Q: The target is a DUF4304 domain-containing protein from Micromonosporaceae.

Target sequence: MKVKQEFSRILEEELDGMRFRRRGTNWYRLGQEIYSIVNIQSSRWDSLFYVNLGFAPAGDVPGGWLAESKCMLRFRLEAIKRVRPDSLRLLDDSVISERGDQHWRSAVRTGLVLPIVEILKRADSVEGLRSLLETEISDRVMIHKDMRGFLALPE

Starting minibinder: MASDEDEDAFWDEAERRVHEFAKRNGLPLRMPDLTADELLEILRSVPGATPERLEDARHFYGPR

Backbone model:
């Protein structure tokens, strides 16, 4: 079982009904106030991949698509406080044996994917995203100055 | 556009250097937790390194 492909499948299953569109390794949604995107990025130098989350004011995404790397608010899966180091290690191997794949799927869903989905559910409004930044996300976040203004965050 | 290509080239090289630094020093590859001084030392010579991009890298690769 290839870990990146199976992680993507579980993520897509849990995003079902949340109005995300898919473009390659990206799942994105233009909401009323917030544009949201999840990106899976393969490392060019080993078998690792990264899970990147991006957000922008909806008014800054008139074409309905913005690459995660261009978003005004960006962080990785590791920045989500409830995501434990033990869960992150589930993504360290590129292949899981068929014997262990059901345990891996269950652990990934509960420890990694559902936390992502919860972020995305709450990040559909300015108030929700600000609350997340105050409570659920570490300070490993890139926030553009204009995004700080949009979210009314302290400087 | 050329500025978009320069930005992509910067971030590709930055990630390469951060990865190699973490590997050489036995740091976690997914979360290396580099100090501001370490990031400056690694990245200030990358073509396209601007003060803004170096500050962004500090927020992106720095300590949790």
């Amino acid at each position: 079982m290839k870990v990146k492909q199976e992680f993507s499948r579980i993520l897509e299953e849990e995003l079902d009904g949340m109005r995300f569109r898919r473009r390659g390794t990206n799942w994105y949604r233009l909401g009323q106030e917030i544009y949201s995107i999840v990106n899976i990025q393969s490392s060019r130098w080993d078998s690792l991949f990264y899970v990147n989350l991006g957000f922008a004011p909806a008014g800054d995404v008139p074409g309905g698509w913005l690459a995660e790397s261009k978003c005004m608010l960006r962080f990785r899966l590791e920045a989500i406080k409830r995501v434990r180091p033990d869960s992150l290690r589930l993504l360290d191997d590129s292949v899981i044996s068929e014997r262990g794949d059901q345990h891996w799927r269950s652990a990934v869903r509960t420890g990694l994917v559902l936390p992502i989905v919860e972020i995305l559910k709450r990040a559909d409004s300015v108030e929700g995203l600000r609350s997340l930044l105050e409570t659920e996300i570490s300070d490993r976040v890139m926030i553009h100055k204009d995004m700080r203004g949009f979210l009314a965050l302290p400087e | 556009m050329a500025s978009d290509e320069d930005e992509d080239a910067f971030w590709d090289e930055a990630e390469r250097r951060v990865h190699e630094f973490a590997k050489r020093n036995g740091l976690p590859l997914r979360m290396p937790d580099l100090t501001a001084d370490e990031l400056l030392e690694i990245l200030r010579s990358v073509p396209g390194a601007t003060p803004e991009r170096l500050e962004d890298a500090r927020h992106f690769y720095g300590p949790r």

A: None of these binders has been made or tested, so the structures and binding effects are all predictions.

Q: True or false: the D8Y/E15I variant is predicted to outperform the starting design.

A: True, and it becomes the parent. Both mutations are in the binder's first helix. E15 had hydrogen-bonded to the target's Q41, touched W45 and formed a salt bridge with R76; I15 instead rests against Q41, S43 and Y50. Position 8 merely goes from grazing the target's K70 to grazing R44. The binder's E7 and D12 gain hydrogen bonds to target S69 and S43, respectively. Neither mutation can be credited alone.

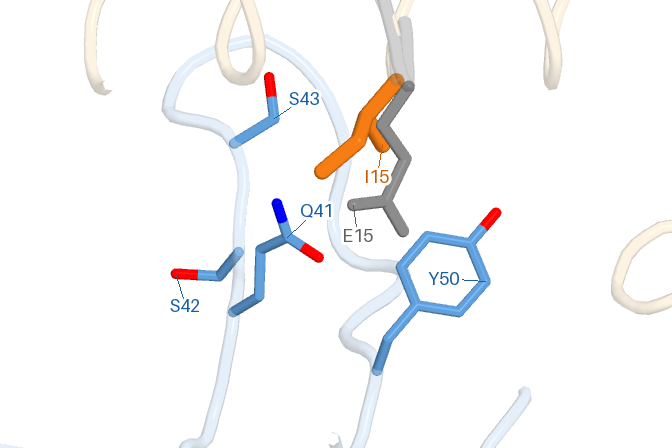
E15I near target Q41, S43 and Y50, with the old side chain gray, the new one orange and target residues blue. Dashes in these pictures mark polar contacts in a single prediction; the text follows the consensus of the predictions, so the two can differ.

Q: Briefly: H59M and predicted binding?

A: No real effect, so the parent stays. In the binder's third helix, H59 touches the target's M142. Methionine reaches R140 too, and the binder's F60 gains a backbone hydrogen bond to R140, without evident benefit.

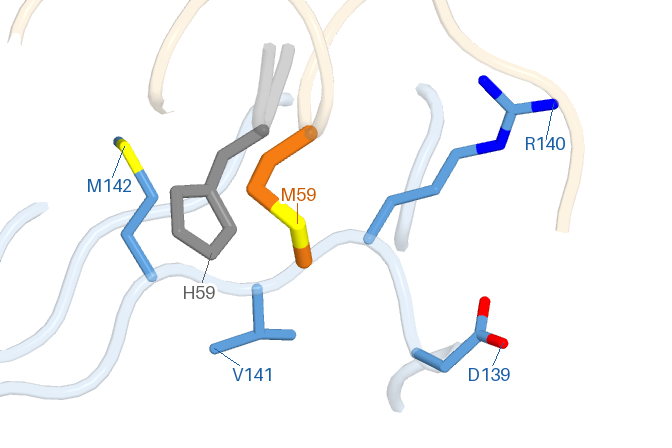
H59M with target R140, V141 and M142.

Q: Judge the R30K variant: does predicted binding drop?

A: Yes, it drops. From a binder loop, R30 lies against the target's L48, L88 and L91, hydrogen-bonds to the backbone of F49 and L91, and forms salt bridges with E78 and D92. The variant cannot be placed reliably. Lysine keeps the charge, but probably cannot reproduce the hydrogen bonds of arginine's broad guanidinium group.

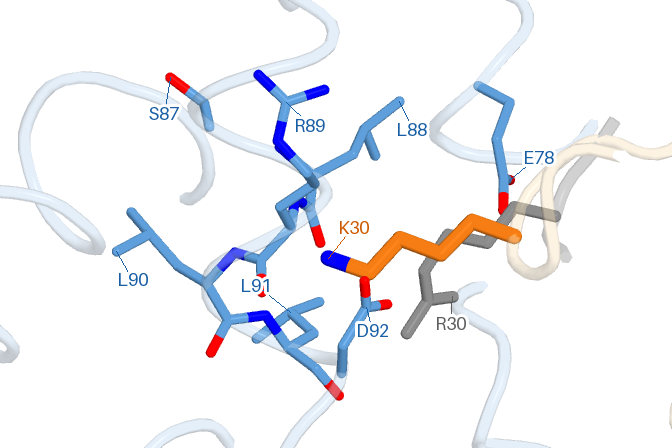
R30K overlaid on the parent's pose, near target E78, L88, L91 and D92.

Q: How does Y61M affect the computed favourability of binding?

A: It goes down. Y61, in the third helix, both leans against and hydrogen-bonds to the target's Y50 and R76. Methionine has neither ring nor hydroxyl, which may explain the loss, though the variant's placement is uncertain.

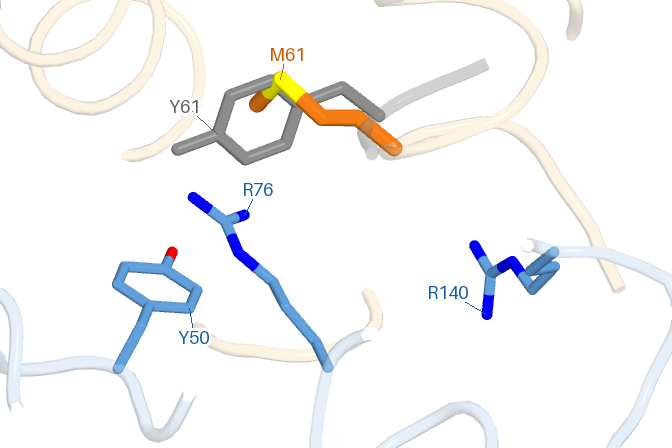
Y61M with target Y50, R76 and R140.

Q: Is H19K expected to favour binding or disfavour it?

A: It strongly disfavours it. H19, in the first helix, hydrogen-bonds to the target's D46 and touches L48. Lysine might seem a good partner for aspartate, but no dependable binding arrangement emerges. The compact histidine ring may matter more than positive charge.

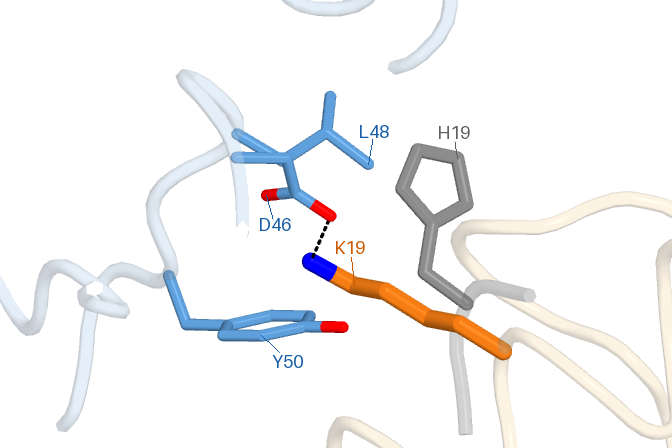
H19K with target D46, L48 and Y50.

Q: F60A: keep or toss, going by predicted binding?

A: Either, as binding is about the same; the parent retains F60. Its ring, in the third helix, rests on the target's R76, whereas alanine only brushes R76 and R140. The ring seems to contribute little in this parent.

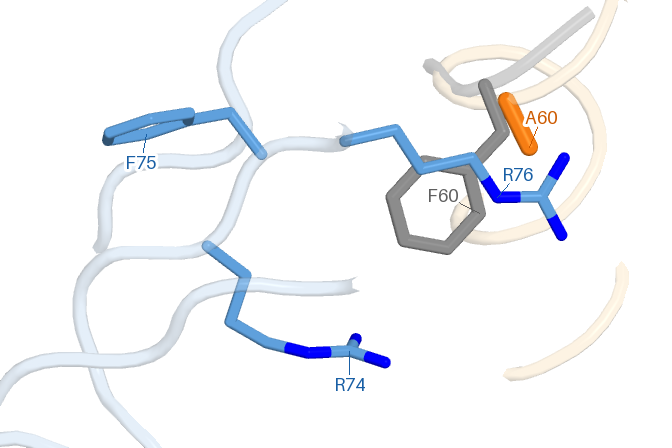
F60A with target R74, F75 and R76.

Q: True or false: R16K/R30E would outperform the parent in predicted binding.

A: False, it would badly underperform, and its position on the target is unresolved. In the parent, first-helix R16 lies against the target's W45. Glutamate at 30 would bring negative charge to the site beside target E78 and D92. Repulsion is plausible, but the two mutations' effects cannot be separated.

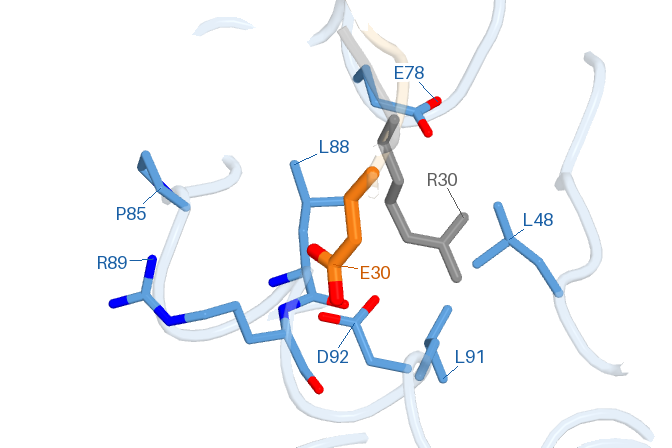
R30E overlaid on the parent's pose, near target L48, E78 and D92.

Q: Briefly: R30M/P63H and modelled binding?

A: It is severely impaired, with no trustworthy placement. Methionine could suit the target's leucines but cannot replace R30's salt bridges and hydrogen bonds. P63, in the binder's tail, only skims target R140, so R30M is the likelier cause, though it is not isolated.

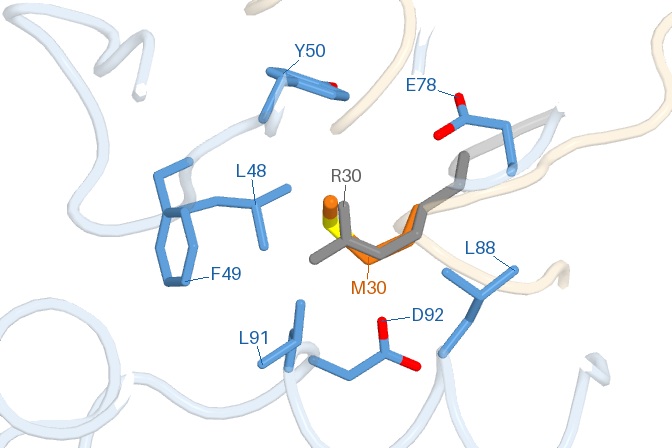
R30M with target L48, F49, E78, L91 and D92.

Q: Judge I15M/R30L: does predicted binding drop?

A: Yes, sharply, and the new contacts cannot be assigned. Methionine replaces the branched side chain against target Q41, S43 and Y50, while leucine removes R30's polar bonds. Either could contribute, but the result fits the other losses involving R30.

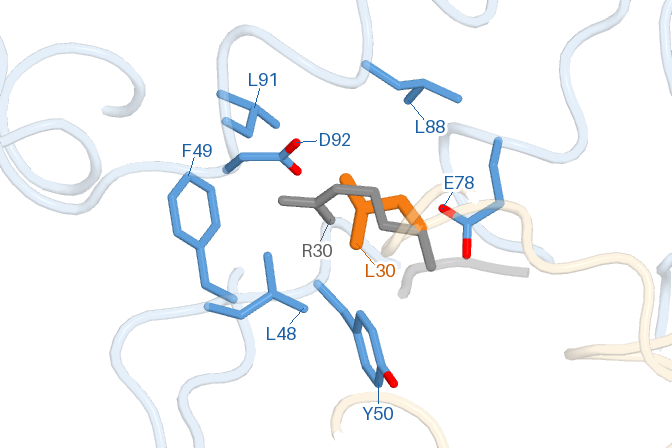
R30L with target L48, F49, E78, L91 and D92.

Q: What does I15D do to the computed favourability of binding?

A: It goes up greatly, making this the new parent. In place of isoleucine's packing, D15 hydrogen-bonds to the target's Q41, touches W45 and forms a salt bridge with R76. The binder's D4 also pairs with target K70 and its W11 meets R74, while the hydrogen bonds to S69 and S43 disappear. The original E15 had the same partners as D15, so the shorter acid may let the helix sit better.

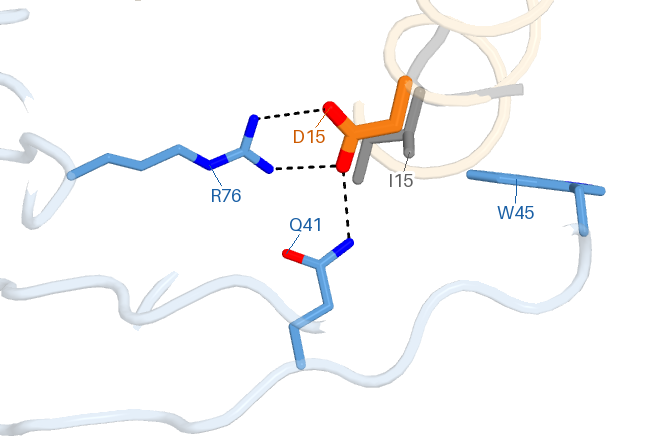
I15D with target Q41, W45 and R76, the old binder overlaid on the new pose.

Q: Does D12S/R16Q favour predicted binding or disfavour it?

A: It favours it, and both first-helix mutations carry forward. D12's salt bridge to the target's R44 gives way to a faint contact between serine and Q41, while Q16 touches W45 as arginine did. The binder's D15 moves from target W45 to Y50, its E7 meets S69, and its R30 loses the bridge to D92. These contacts do not clearly explain the gain or show which mutation is responsible.

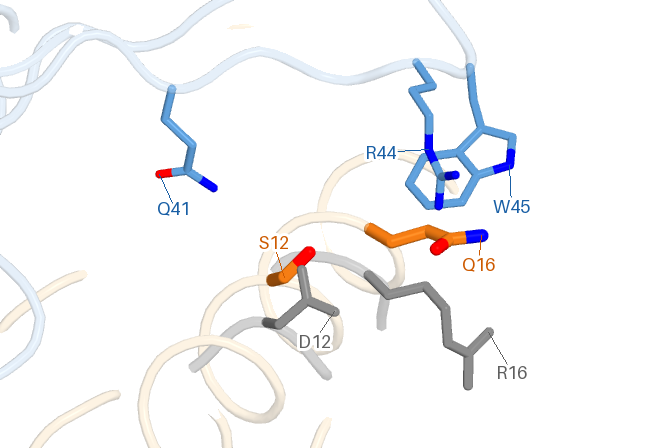
D12S/R16Q with target Q41, R44 and W45.

Q: H59M on this parent: keep or toss?

A: Keep; predicted binding improves, and this becomes the parent. Position 59 retains a backbone-to-backbone hydrogen bond with the target's V141, and methionine adds packing against M142 and I143. The binder's D56 also gains a hydrogen bond to target H144. The same mutation tied earlier, so the intervening changes may have positioned it to use this hydrophobic patch.

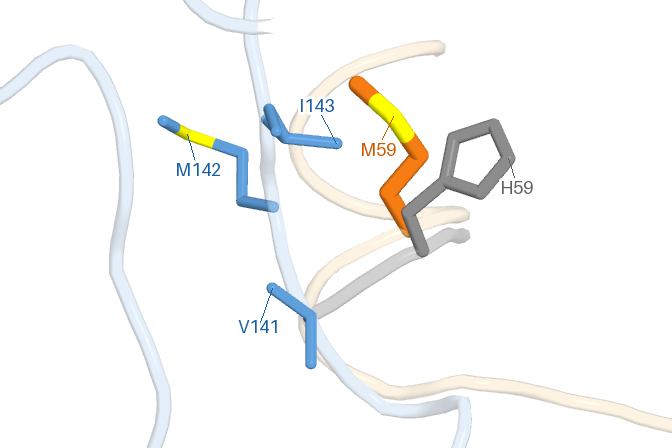
H59M with target V141, M142 and I143.

Q: True or false: H19Y is expected to outperform the parent.

A: False, it falls far behind. H19 now touches and hydrogen-bonds to the target's W45. Tyrosine touches W45, D46 and L48 and hydrogen-bonds to D46, but the binder loses Q16's contacts with target R44 and D56's bond to H144. The larger ring may gain local contacts at the expense of fit elsewhere.

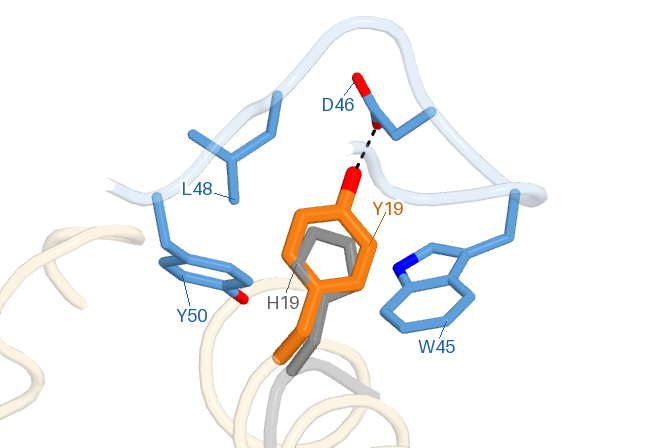
H19Y with target W45, D46, L48 and Y50.

Q: Briefly: E13D and predicted binding?

A: Essentially no effect, and the parent stands. First-helix E13 has no lasting target contact, and aspartate only grazes R44. The binder's H19 gains a hydrogen bond to target D46, while its Q16 loses packing against R44.

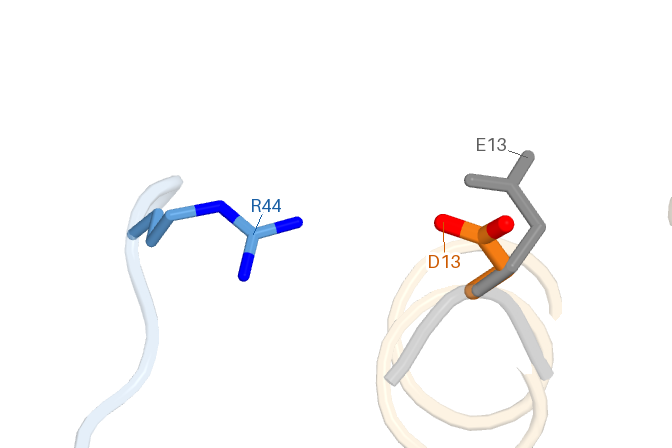
E13D with target R44.

Q: Judge F60E: does modelled binding drop?

A: Yes, steeply, and the variant has no reliable placement. F60 now lies against the target's R74, F75, R76 and M142. Glutamate might pair with the arginines, but would put charge where a broad nonpolar ring sits. Alanine was tolerated in an earlier parent, so either the ring has become more important or the charge itself is harmful.

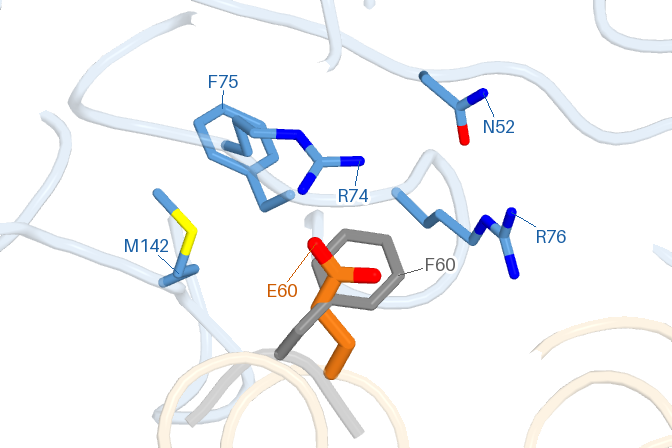
F60E overlaid on the parent's pose, near target R74, F75, R76 and M142.

Q: How is the predicted favourability of binding affected by D15N?

A: It goes down a long way. Asparagine retains the hydrogen bond to the target's Q41 and the contact with Y50, but the salt bridge to R76 becomes a neutral hydrogen bond. The binder's H19 also shifts toward target D46, its Q16 loses the bond to R44, and its M59 leaves I143. Since the two side chains are similar in size, the charge probably matters.

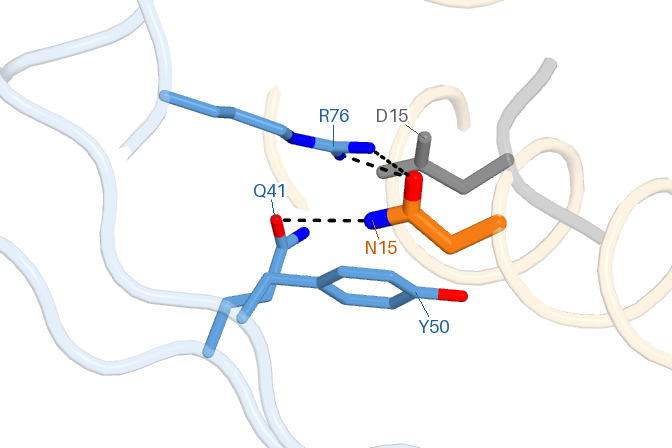
D15N with target Q41, Y50 and R76.

Q: Is A2S predicted to favour binding or disfavour it?

A: Neither, it seems, so A2 stays. Near the binder's N-terminus, its backbone hydrogen-bonds to the target's K70, whereas serine makes no persistent contact. The small changes at binder H19 and Q16 match those with E13D. This terminal bond appears dispensable.

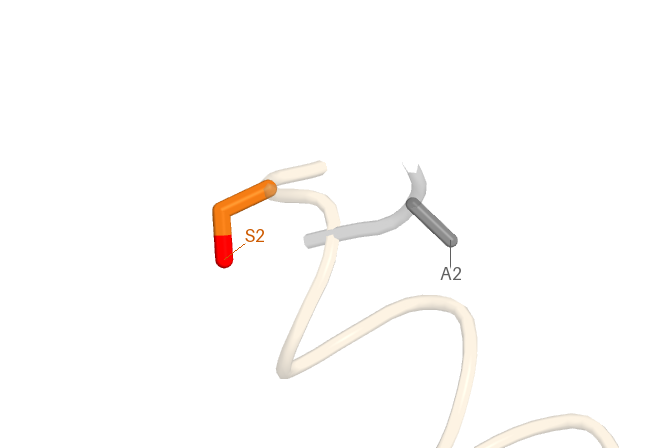
A2S, with the old binder overlaid on the new pose and no target residue close enough to draw.

Q: E20P/M59R: keep or toss, on the predictions?

A: Toss; binding worsens greatly. E20 had rested against the target's W45, while proline loses that contact and could distort the first helix. R59 gives up methionine's contacts with target V141, M142 and I143 and comes near the like-charged R148. The binder shifts, losing contacts with target S69 and K70 as its H19 finds new partners. Either mutation could be responsible.

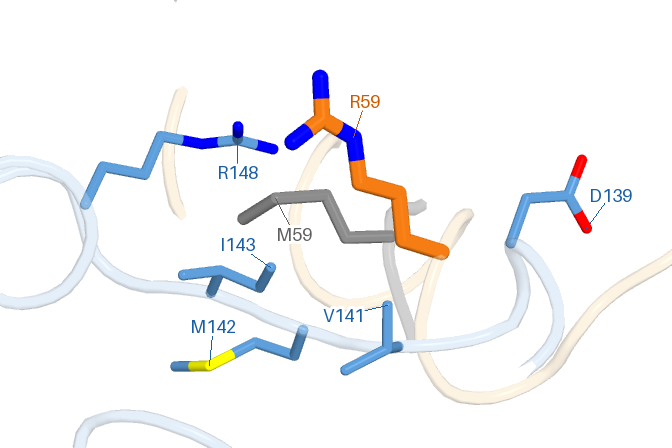
M59R with target V141, M142, I143 and R148.

Q: True or false: E13Q would outperform the parent in computed binding.

A: False, the two would roughly tie, and E13 stays. Neither side chain holds a contact with the target. The binder's Q16 lets go of target R44 while its H19 engages D46, with little net effect.

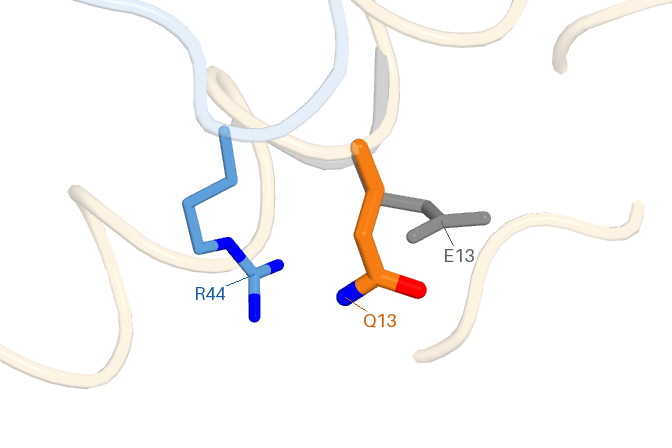
E13Q with target R44.

Q: Which design is best overall?

A: The parent carrying D8Y/D12S/E15D/R16Q/H59M. It is predicted to bind far better than the start, with a confidently modelled interface.

Final sequence: MASDEDEYAFWSEADQRVHEFAKRNGLPLRMPDLTADELLEILRSVPGATPERLEDARMFYGPR

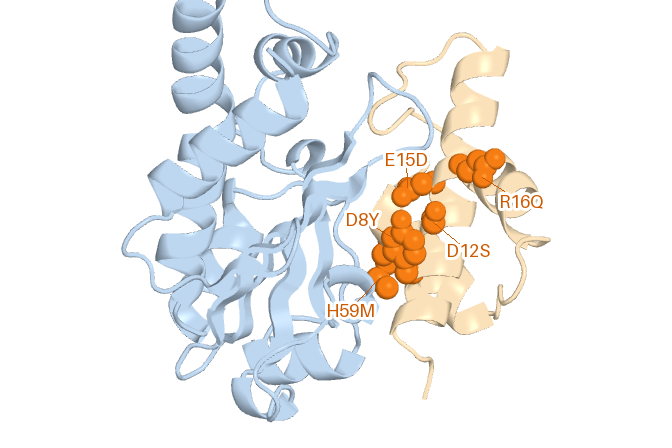
The final complex, with the target pale blue, the binder pale orange and side chains that differ from the start as orange spheres.

Q: What does this target want from a binder?

A: The predictions favour a short acid at binder position 15, facing the target's Q41 and R76, and arginine at 30, reaching E78 and the F49 backbone among the leucines. They favour histidine at 19 near target W45 and D46, and methionine at 59 against M142 and I143, although that benefit depends on the rest of the binder. Phenylalanine at 60 covers target R74 through R76, and tyrosine beats methionine at 61. Binder positions 2 and 13 tolerate the conservative changes tried.

The predictions argue against replacing R30, even with lysine, neutralising D15, putting lysine or tyrosine at 19, or placing glutamate at 60. Proline at 20 together with arginine at 59 is also disfavoured. Extra contacts at one position need not help, so each mutation should be judged across the whole interface of its own parent.